# Substitutions in a minibinder against a DUF6527 family protein

The target was a DUF6527 family protein from Stenotrophomonas.

Target sequence: MRILDSILNAFRRATSYIRGDLKVISMQGDQLPERFRNRHAVLMVDHGEQWSLGLNCPCGCGEVIELLLVEEVDQNWSLHIDQIGRPTLKPSIWKSTGCRSHFWVTNGQIKWCA

Starting binder sequence: MRSRSELLREAYDLAVEIVSASGVSPARREALIERMMRTFEEALDESGDPDRALRRAALLVRQLIEFPLAEN

The predicted pose of the binder on its target:
């Protein structure tokens, strides 16, 4: 069973990689790096707390989306990271300016809203 | 070393810059500036690090402007 679990996880990671799912990469501090890969969701961890999550807008406009995760503010996103490092975000992301993209992030996949 | 009132002025100037560039209504601009100042002061009191406090407050206000519906 342990060997089967390892094989299944390797298969899930490979499938996720081929599909291009977002993967969470953790970094220390409160400021996103200037540039990061489109397939990464950068989790900023500051003083031991999840501070923010950064992602490149999936529409391709080149804008970076930075979402505040800290619980001390009354307007934050919740982040769940699955066993293979894929993010799920709630609520949806709905930009009010620029490209105005509207989508969910579920298990590292972009689910566009109509 | 900057005094508390100098730090509050710097935060206010940044809040006005962010909010003025956003195109939000005049009433919403005033509320967002007030929110940024409150968040800045709270974060400053907690950490004693004005640059970190300012980045936190600015990120919150930019988020409120960009994602007004995310709150619900």
């Amino acid at each position: 069973m342990r060997i089967l679990d390892s094989i299944l996880n390797a298969f899930r990671r490979a499938t996720s990689y081929i599909r291009g799912d977002l993967k969470v990469i953790s970094m220390q501090g409160d400021q996103l790096p200037e540039r990061f890969r489109n397939r990464h969701a950068v989790l900023m961890v500051d003083h031991g707390e999840q501070w923010s999550l950064g992602l490149n807008c999936p529409c391709g406009c080149g804008e970076v989306i930075e979402l505040l995760l800290v619980e001390e503010v009354d307007q934050n996103w919740s982040l769940h990271i699955d066993q293979i490092g894929r993010p799920t975000l709630k609520p949806s992301i709905w930009k009010s300016t620029g490209c105005r993209s509207h989508f969910w992030v579920t298990n590292g996949q972009i689910k566009w809203c109509a | 070393m900057r005094s508390r009132s100098e730090l509050l002025r710097e935060a206010y100037d940044l809040a006005v810059e962010i909010v003025s560039a956003s195109g939000v209504s005049p009433a919403r601009r005033e509320a967002l500036i007030e929110r940024m100042m409150r968040t800045f002061e709270e974060a400053l009191d907690e950490s004693g690090d004005p640059d970190r406090a300012l980045r936190r407050a600015a990120l919150l206000v930019r988020q409120l402007i960009e994602f007004p519906l995310a709150e619900n």

All structures and binding effects described here were computed predictions, not measurements.

## Trial 1: L59→F

The substitution L59→F, in the binder's third helix, weakened the modelled interaction. Leucine had rested against target E66 and L68, and phenylalanine also reached target W51, S52 and L67. The bulky, rigid ring may have fitted these strands less comfortably despite touching more of them. The starting design remained the incumbent.

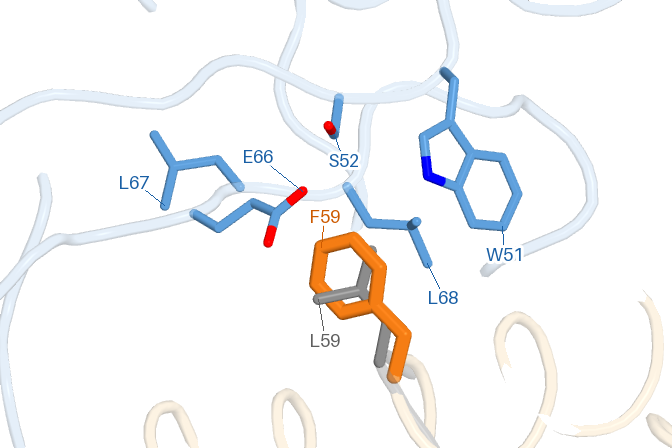
Binder L59→F, with the old side chain in gray, the new one in orange and target W51, S52, E66, L67 and L68 in blue. Dashes in these pictures mark polar contacts in a single prediction; the description keeps to bonds found in a majority of the models.

## Trial 2: R35→K

R35→K, in the second helix, left predicted binding essentially unchanged. Lysine preserved arginine's salt bridge with target D74, suggesting that either positive side chain could serve. The substitution was not retained.

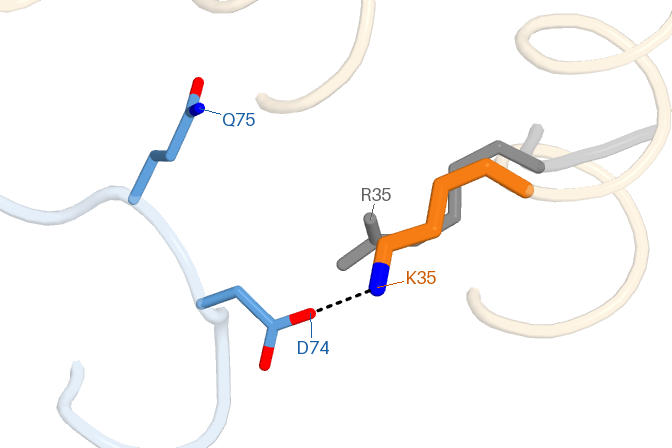
Binder R35→K beside target D74 and Q75.

## Trial 3: F67→H, P68→L and E71→D

Combining F67→H, P68→L and E71→D in the binder's terminal loop caused a large predicted loss. F67 had lain against target L67, W77, I93, W94 and K95, while P68 touched target S96 and E71 grazed target Q75. The variant could not be placed reliably and was discarded. A more polar ring at 67 was a plausible cause, but its effect was not isolated.

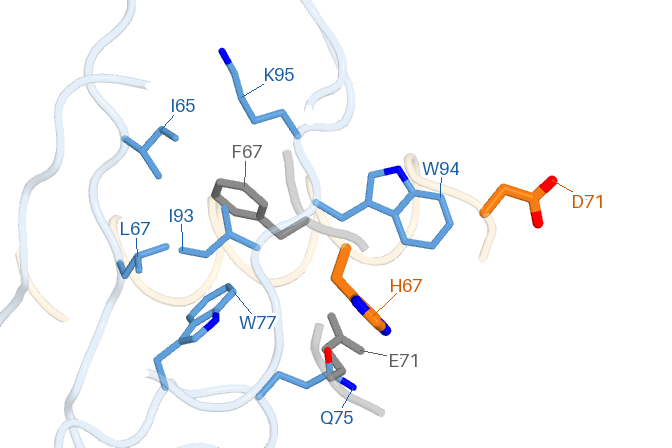
Binder F67→H and E71→D near target L67, Q75, W77, I93 and W94.

## Trial 4: A70→M

With A70→M, the predicted effect was neutral. This loop alanine had touched target W77, and methionine extended to target Q75, N76 and P91 as well. The added surface brought no evident benefit, so alanine stayed.

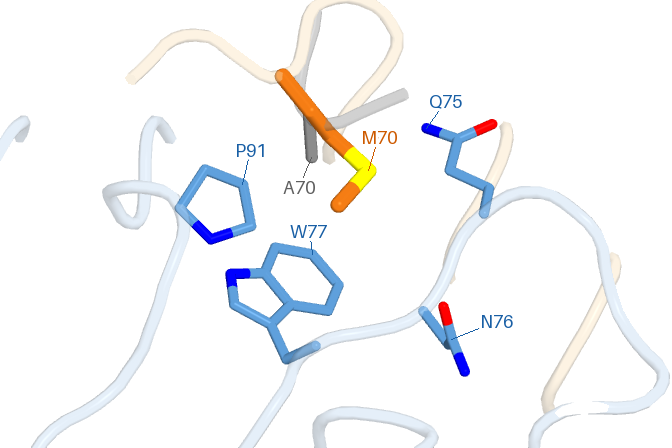
Binder A70→M with target Q75, N76, W77 and P91.

## Trial 5: Q63→N

Q63→N, in the third helix, strengthened the modelled interaction. Glutamine had hydrogen-bonded to the backbone of target L68 and Q75, whereas asparagine bonded to that of target E66 and L68. The shorter side chain probably placed its amide better against this strand, with less flexibility to surrender. This design became the incumbent.

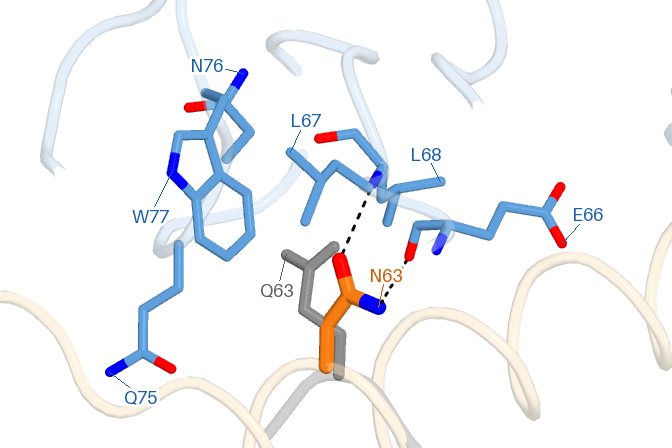
Binder Q63→N among target E66, L67, L68, Q75 and W77.

## Trial 6: R55→E, L59→M and E66→K

Together, R55→E, L59→M and E66→K had a strongly negative predicted effect. In this helix, R55 had formed a salt bridge with target D30, L59 had met the target strands, and E66 had lain against target K95. Both charge reversals could have introduced repulsion, although no dependable pose emerged to show it. The incumbent was kept.

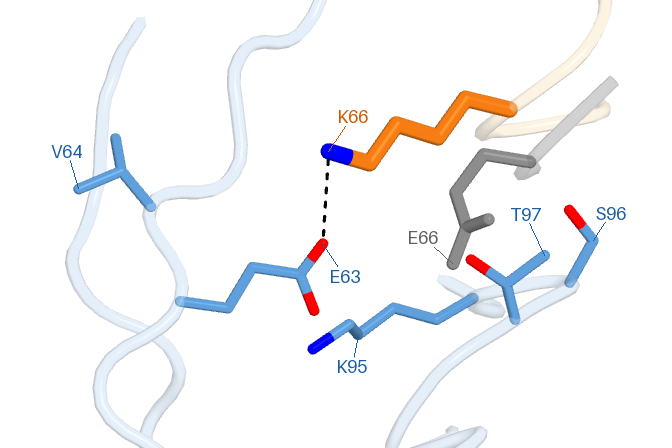
Binder E66→K near target K95, S96 and T97.

## Trial 7: E46→R

E46→R, in the second helix, made no appreciable difference to predicted binding. It removed a negative charge close to target E72, but arginine found no lasting partner. The apparent repulsion had presumably cost little, and glutamate stayed.

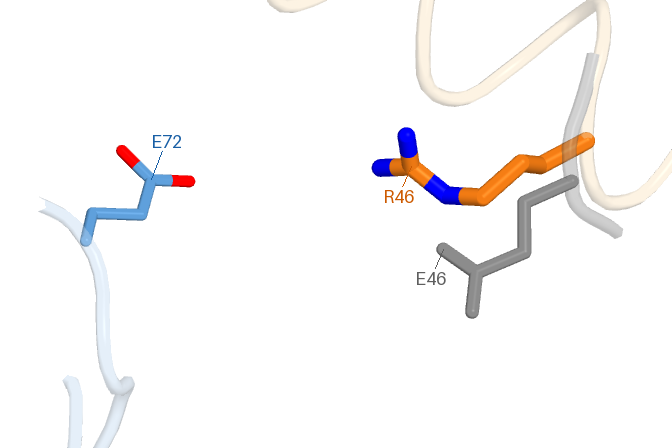
Binder E46→R and target E72.

## Trial 8: E66→L

The modelled interaction became weaker with E66→L, at the end of the third helix. Leucine kept the backbone hydrogen bonds to target S96 and the contact with target K95, but lost the hydrogen bond to target T97. An acidic side chain seemed better suited to this polar, lysine-bearing loop, and E66 was retained.

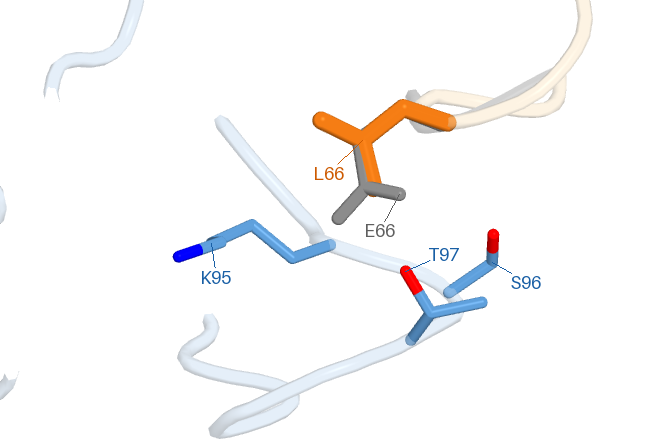
Binder E66→L beside target K95, S96 and T97.

## Trial 9: R56→L

R56→L, in the third helix, gave neither a predicted gain nor a loss. Arginine had formed salt bridges with target E49 and E72 and touched target W51. Leucine instead nestled among target W51, L68, V70, E72 and V73. Hydrophobic burial apparently offset the lost charge pairs, and the incumbent stood.

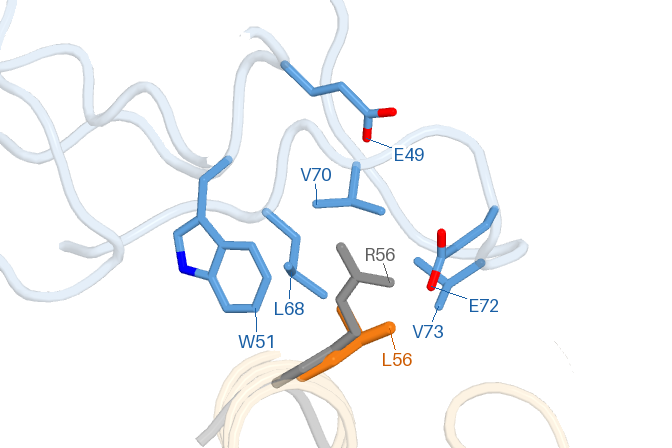
Binder R56→L with target E49, W51, L68, V70, E72 and V73.

## Trial 10: R35→A, L60→H and F67→W

A large predicted loss followed R35→A, L60→H and F67→W. Alanine gave up the salt bridge to target D74, and histidine put a polar ring against hydrophobic target L68 and V73. Tryptophan kept phenylalanine's neighbors and added a backbone hydrogen bond to target Q75. Lost charge, buried polarity or extra bulk could each have contributed, and none of the substitutions was kept.

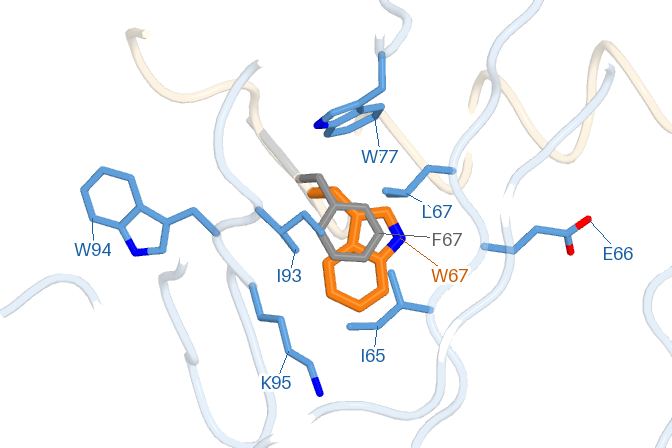
Binder F67→W among target I65, L67, W77, I93, W94 and K95.

## Trial 11: M36→A, R56→L and P68→H

With M36→A, R56→L and P68→H, the modelled interaction became much stronger. Position 36, in the second helix, had no persistent target contact before or after. L56 again occupied the patch beside target W51, while binder R52 picked up a salt bridge to target E72. H68 kept proline's contact with target S96 and added packing and a backbone hydrogen bond with target W94.

Unlike proline, histidine has a backbone NH to donate, which may have helped anchor the loop. Since R56→L alone had been neutral, the gain probably required at least one of the other substitutions, but neither was tested alone. All three entered the new incumbent.

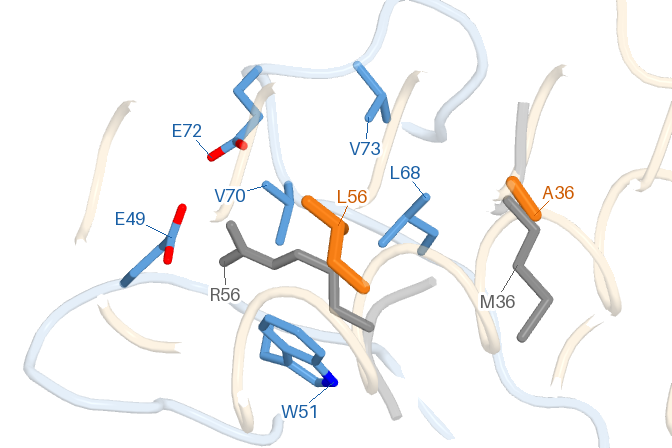
Binder R56→L and M36→A, shown with target E49, W51, L68, V70, E72 and V73.

## Trial 12: R62→V

The predicted effect of R62→V was negative. Neither side chain steadily engaged the target, so direct contacts did not explain the result. Binder R35 and L69 both lost their hold on target Q75, perhaps because valine, a poor helix former, disturbed the third helix. Arginine stayed.

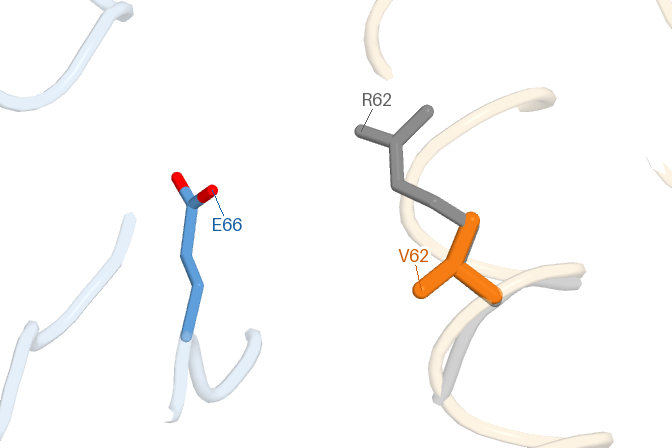
Binder R62→V and target E66.

## Trial 13: R35→Q, I65→M and E66→M

R35→Q, I65→M and E66→M greatly weakened the modelled interaction. Glutamine lost both the salt bridge to target D74 and a hydrogen bond to target Q75. The methionines preserved the backbone bonds to target S96, but binder L69 lost contacts with target Q75, N76 and W77. Removing either charge could have mattered, and the combination was discarded.

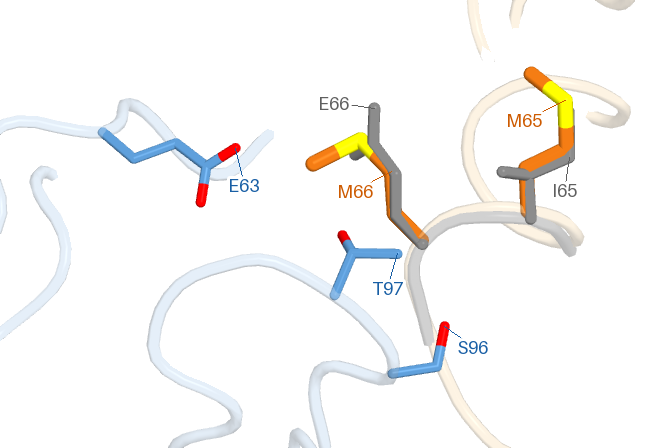
Binder I65→M and E66→M near target E63, S96 and T97.

## Trial 14: L59→I, L64→T and E66→L

The combination of L59→I, L64→T and E66→L produced a large predicted loss. Isoleucine missed target W51, which L59 touched in the incumbent, and threonine only brushed target Q75, where L64 had rested. L66 kept the backbone bonds to target S96, although this substitution had been unfavorable alone. The two β-branched residues may also have strained the helix. The incumbent was unchanged.

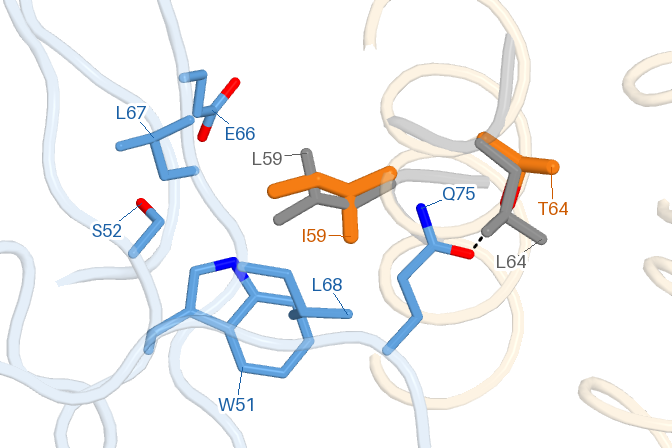
Binder L59→I and L64→T with target W51, E66, L68 and Q75.

## Trial 15: A70→P

Predicted binding held steady with A70→P. Alanine had only skimmed target D74 and Q75 in the incumbent, whereas proline touched target P91. As with methionine earlier, this loop position appeared tolerant, and the substitution was not adopted.

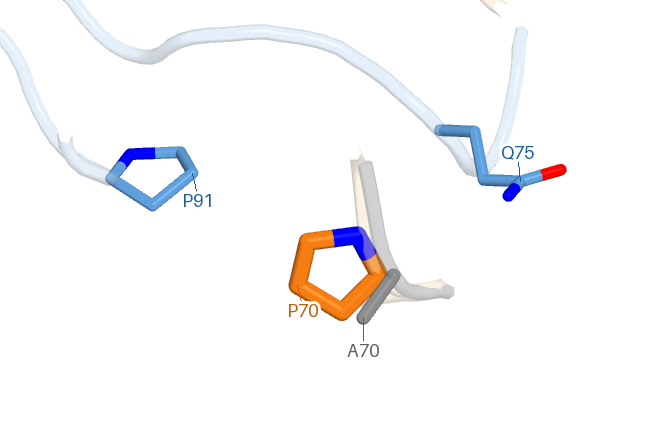
Binder A70→P near target Q75 and P91.

## Trial 16: L56→A, L59→F and N63→F

For L56→A, L59→F and N63→F, the predicted effect was strongly negative. No trustworthy pose remained. The set shrank the leucine beside target W51, repeated an unfavorable enlargement at 59, and removed the amide that had bonded to the target backbone. Any of these could have contributed, and all were dropped.

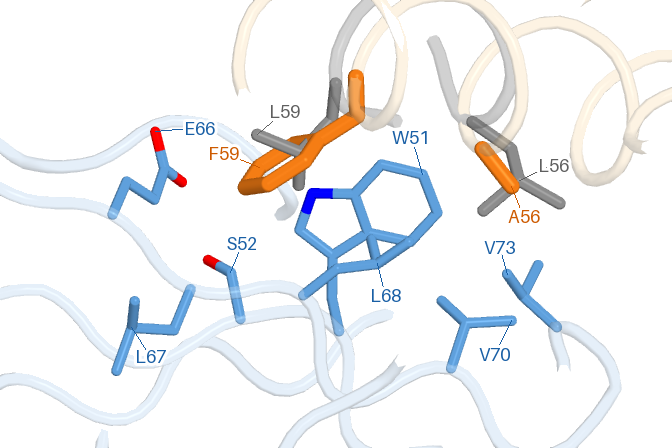
Binder L56→A and L59→F with target W51, E66, L68, V70 and V73.

## Trial 17: F67→I

F67→I alone made the modelled interaction much weaker. Phenylalanine had contacted target I65, L67, W77, I93, W94 and K95. Isoleucine retained only W77 from this group, and a new backbone hydrogen bond to target S96 did not compensate. The site appeared to need the reach and flat shape of a phenyl ring as well as hydrophobicity, so F67 stayed.

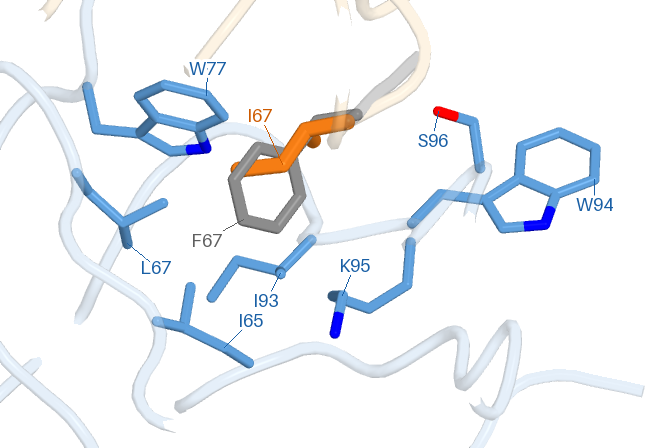
Binder F67→I among target I65, L67, W77, I93, W94, K95 and S96.

## Trial 18: L56→R, L59→A and L69→I

L56→R, L59→A and L69→I resulted in a predicted loss. The binder shifted, and R56 formed salt bridges with target D46 and E49 while binder R52 lost those with target E49 and E72. A59 touched only target W51. I69 kept just a glancing contact with target Q75, where leucine had also reached target N76, W77 and P91. Reduced packing probably outweighed the new charge pairs, and the incumbent was retained.

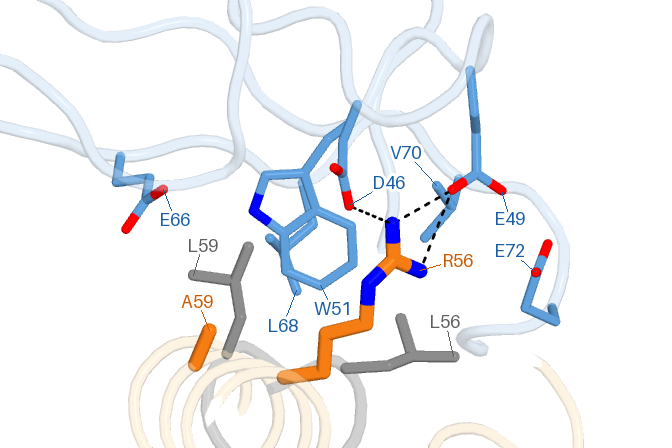
Binder L56→R and L59→A with target D46, E49, W51, E66, L68, V70 and E72.

## The best design and what the target favored

The best design came from trial 11 and carried M36→A, R56→L, Q63→N and P68→H. Its interface was confidently modelled, and its predicted gain over the start was large.

Final binder sequence: MRSRSELLREAYDLAVEIVSASGVSPARREALIERAMRTFEEALDESGDPDRALRLAALLVRNLIEFHLAEN

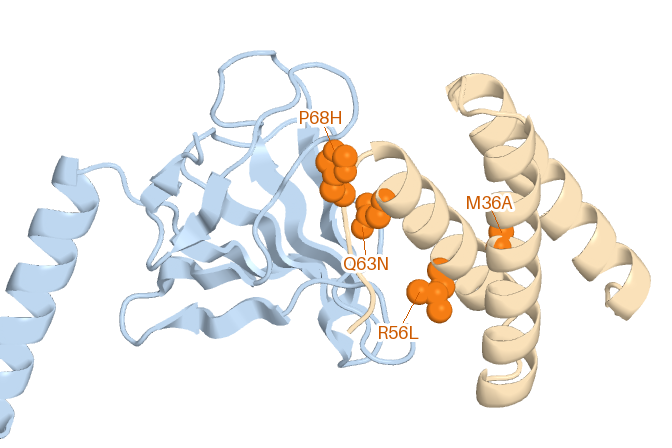
The final complex, with the target in pale blue, the binder in pale orange and side chains that differ from the start as orange spheres.

The predictions favored a binder that gripped the target with its third helix and terminal loop. Along the helix, leucines at 56, 59 and 60 covered the patch around target W51 and L68, and a short amide at 63 bonded to the target backbone. In the loop, phenylalanine at 67 filled the site around target L67, W77 and I93, and leucine at 69 lay along target Q75 to W77. The backbone of binder residues 65, 66 and 68 bonded to target S96 and W94, although the case for histidine at 68 rested on a combined trial.

Around this core, the preferred design placed positive side chains at 35, 52 and 55, facing target D74, E49 and E72, and D30, respectively. Positions 46 and 70 tolerated the changes tried. The clearest substitutions to avoid, according to the predictions, were isoleucine at 67, phenylalanine at 59, leucine in place of glutamate at 66, and valine at 62, even though that last position lay outside the direct interface.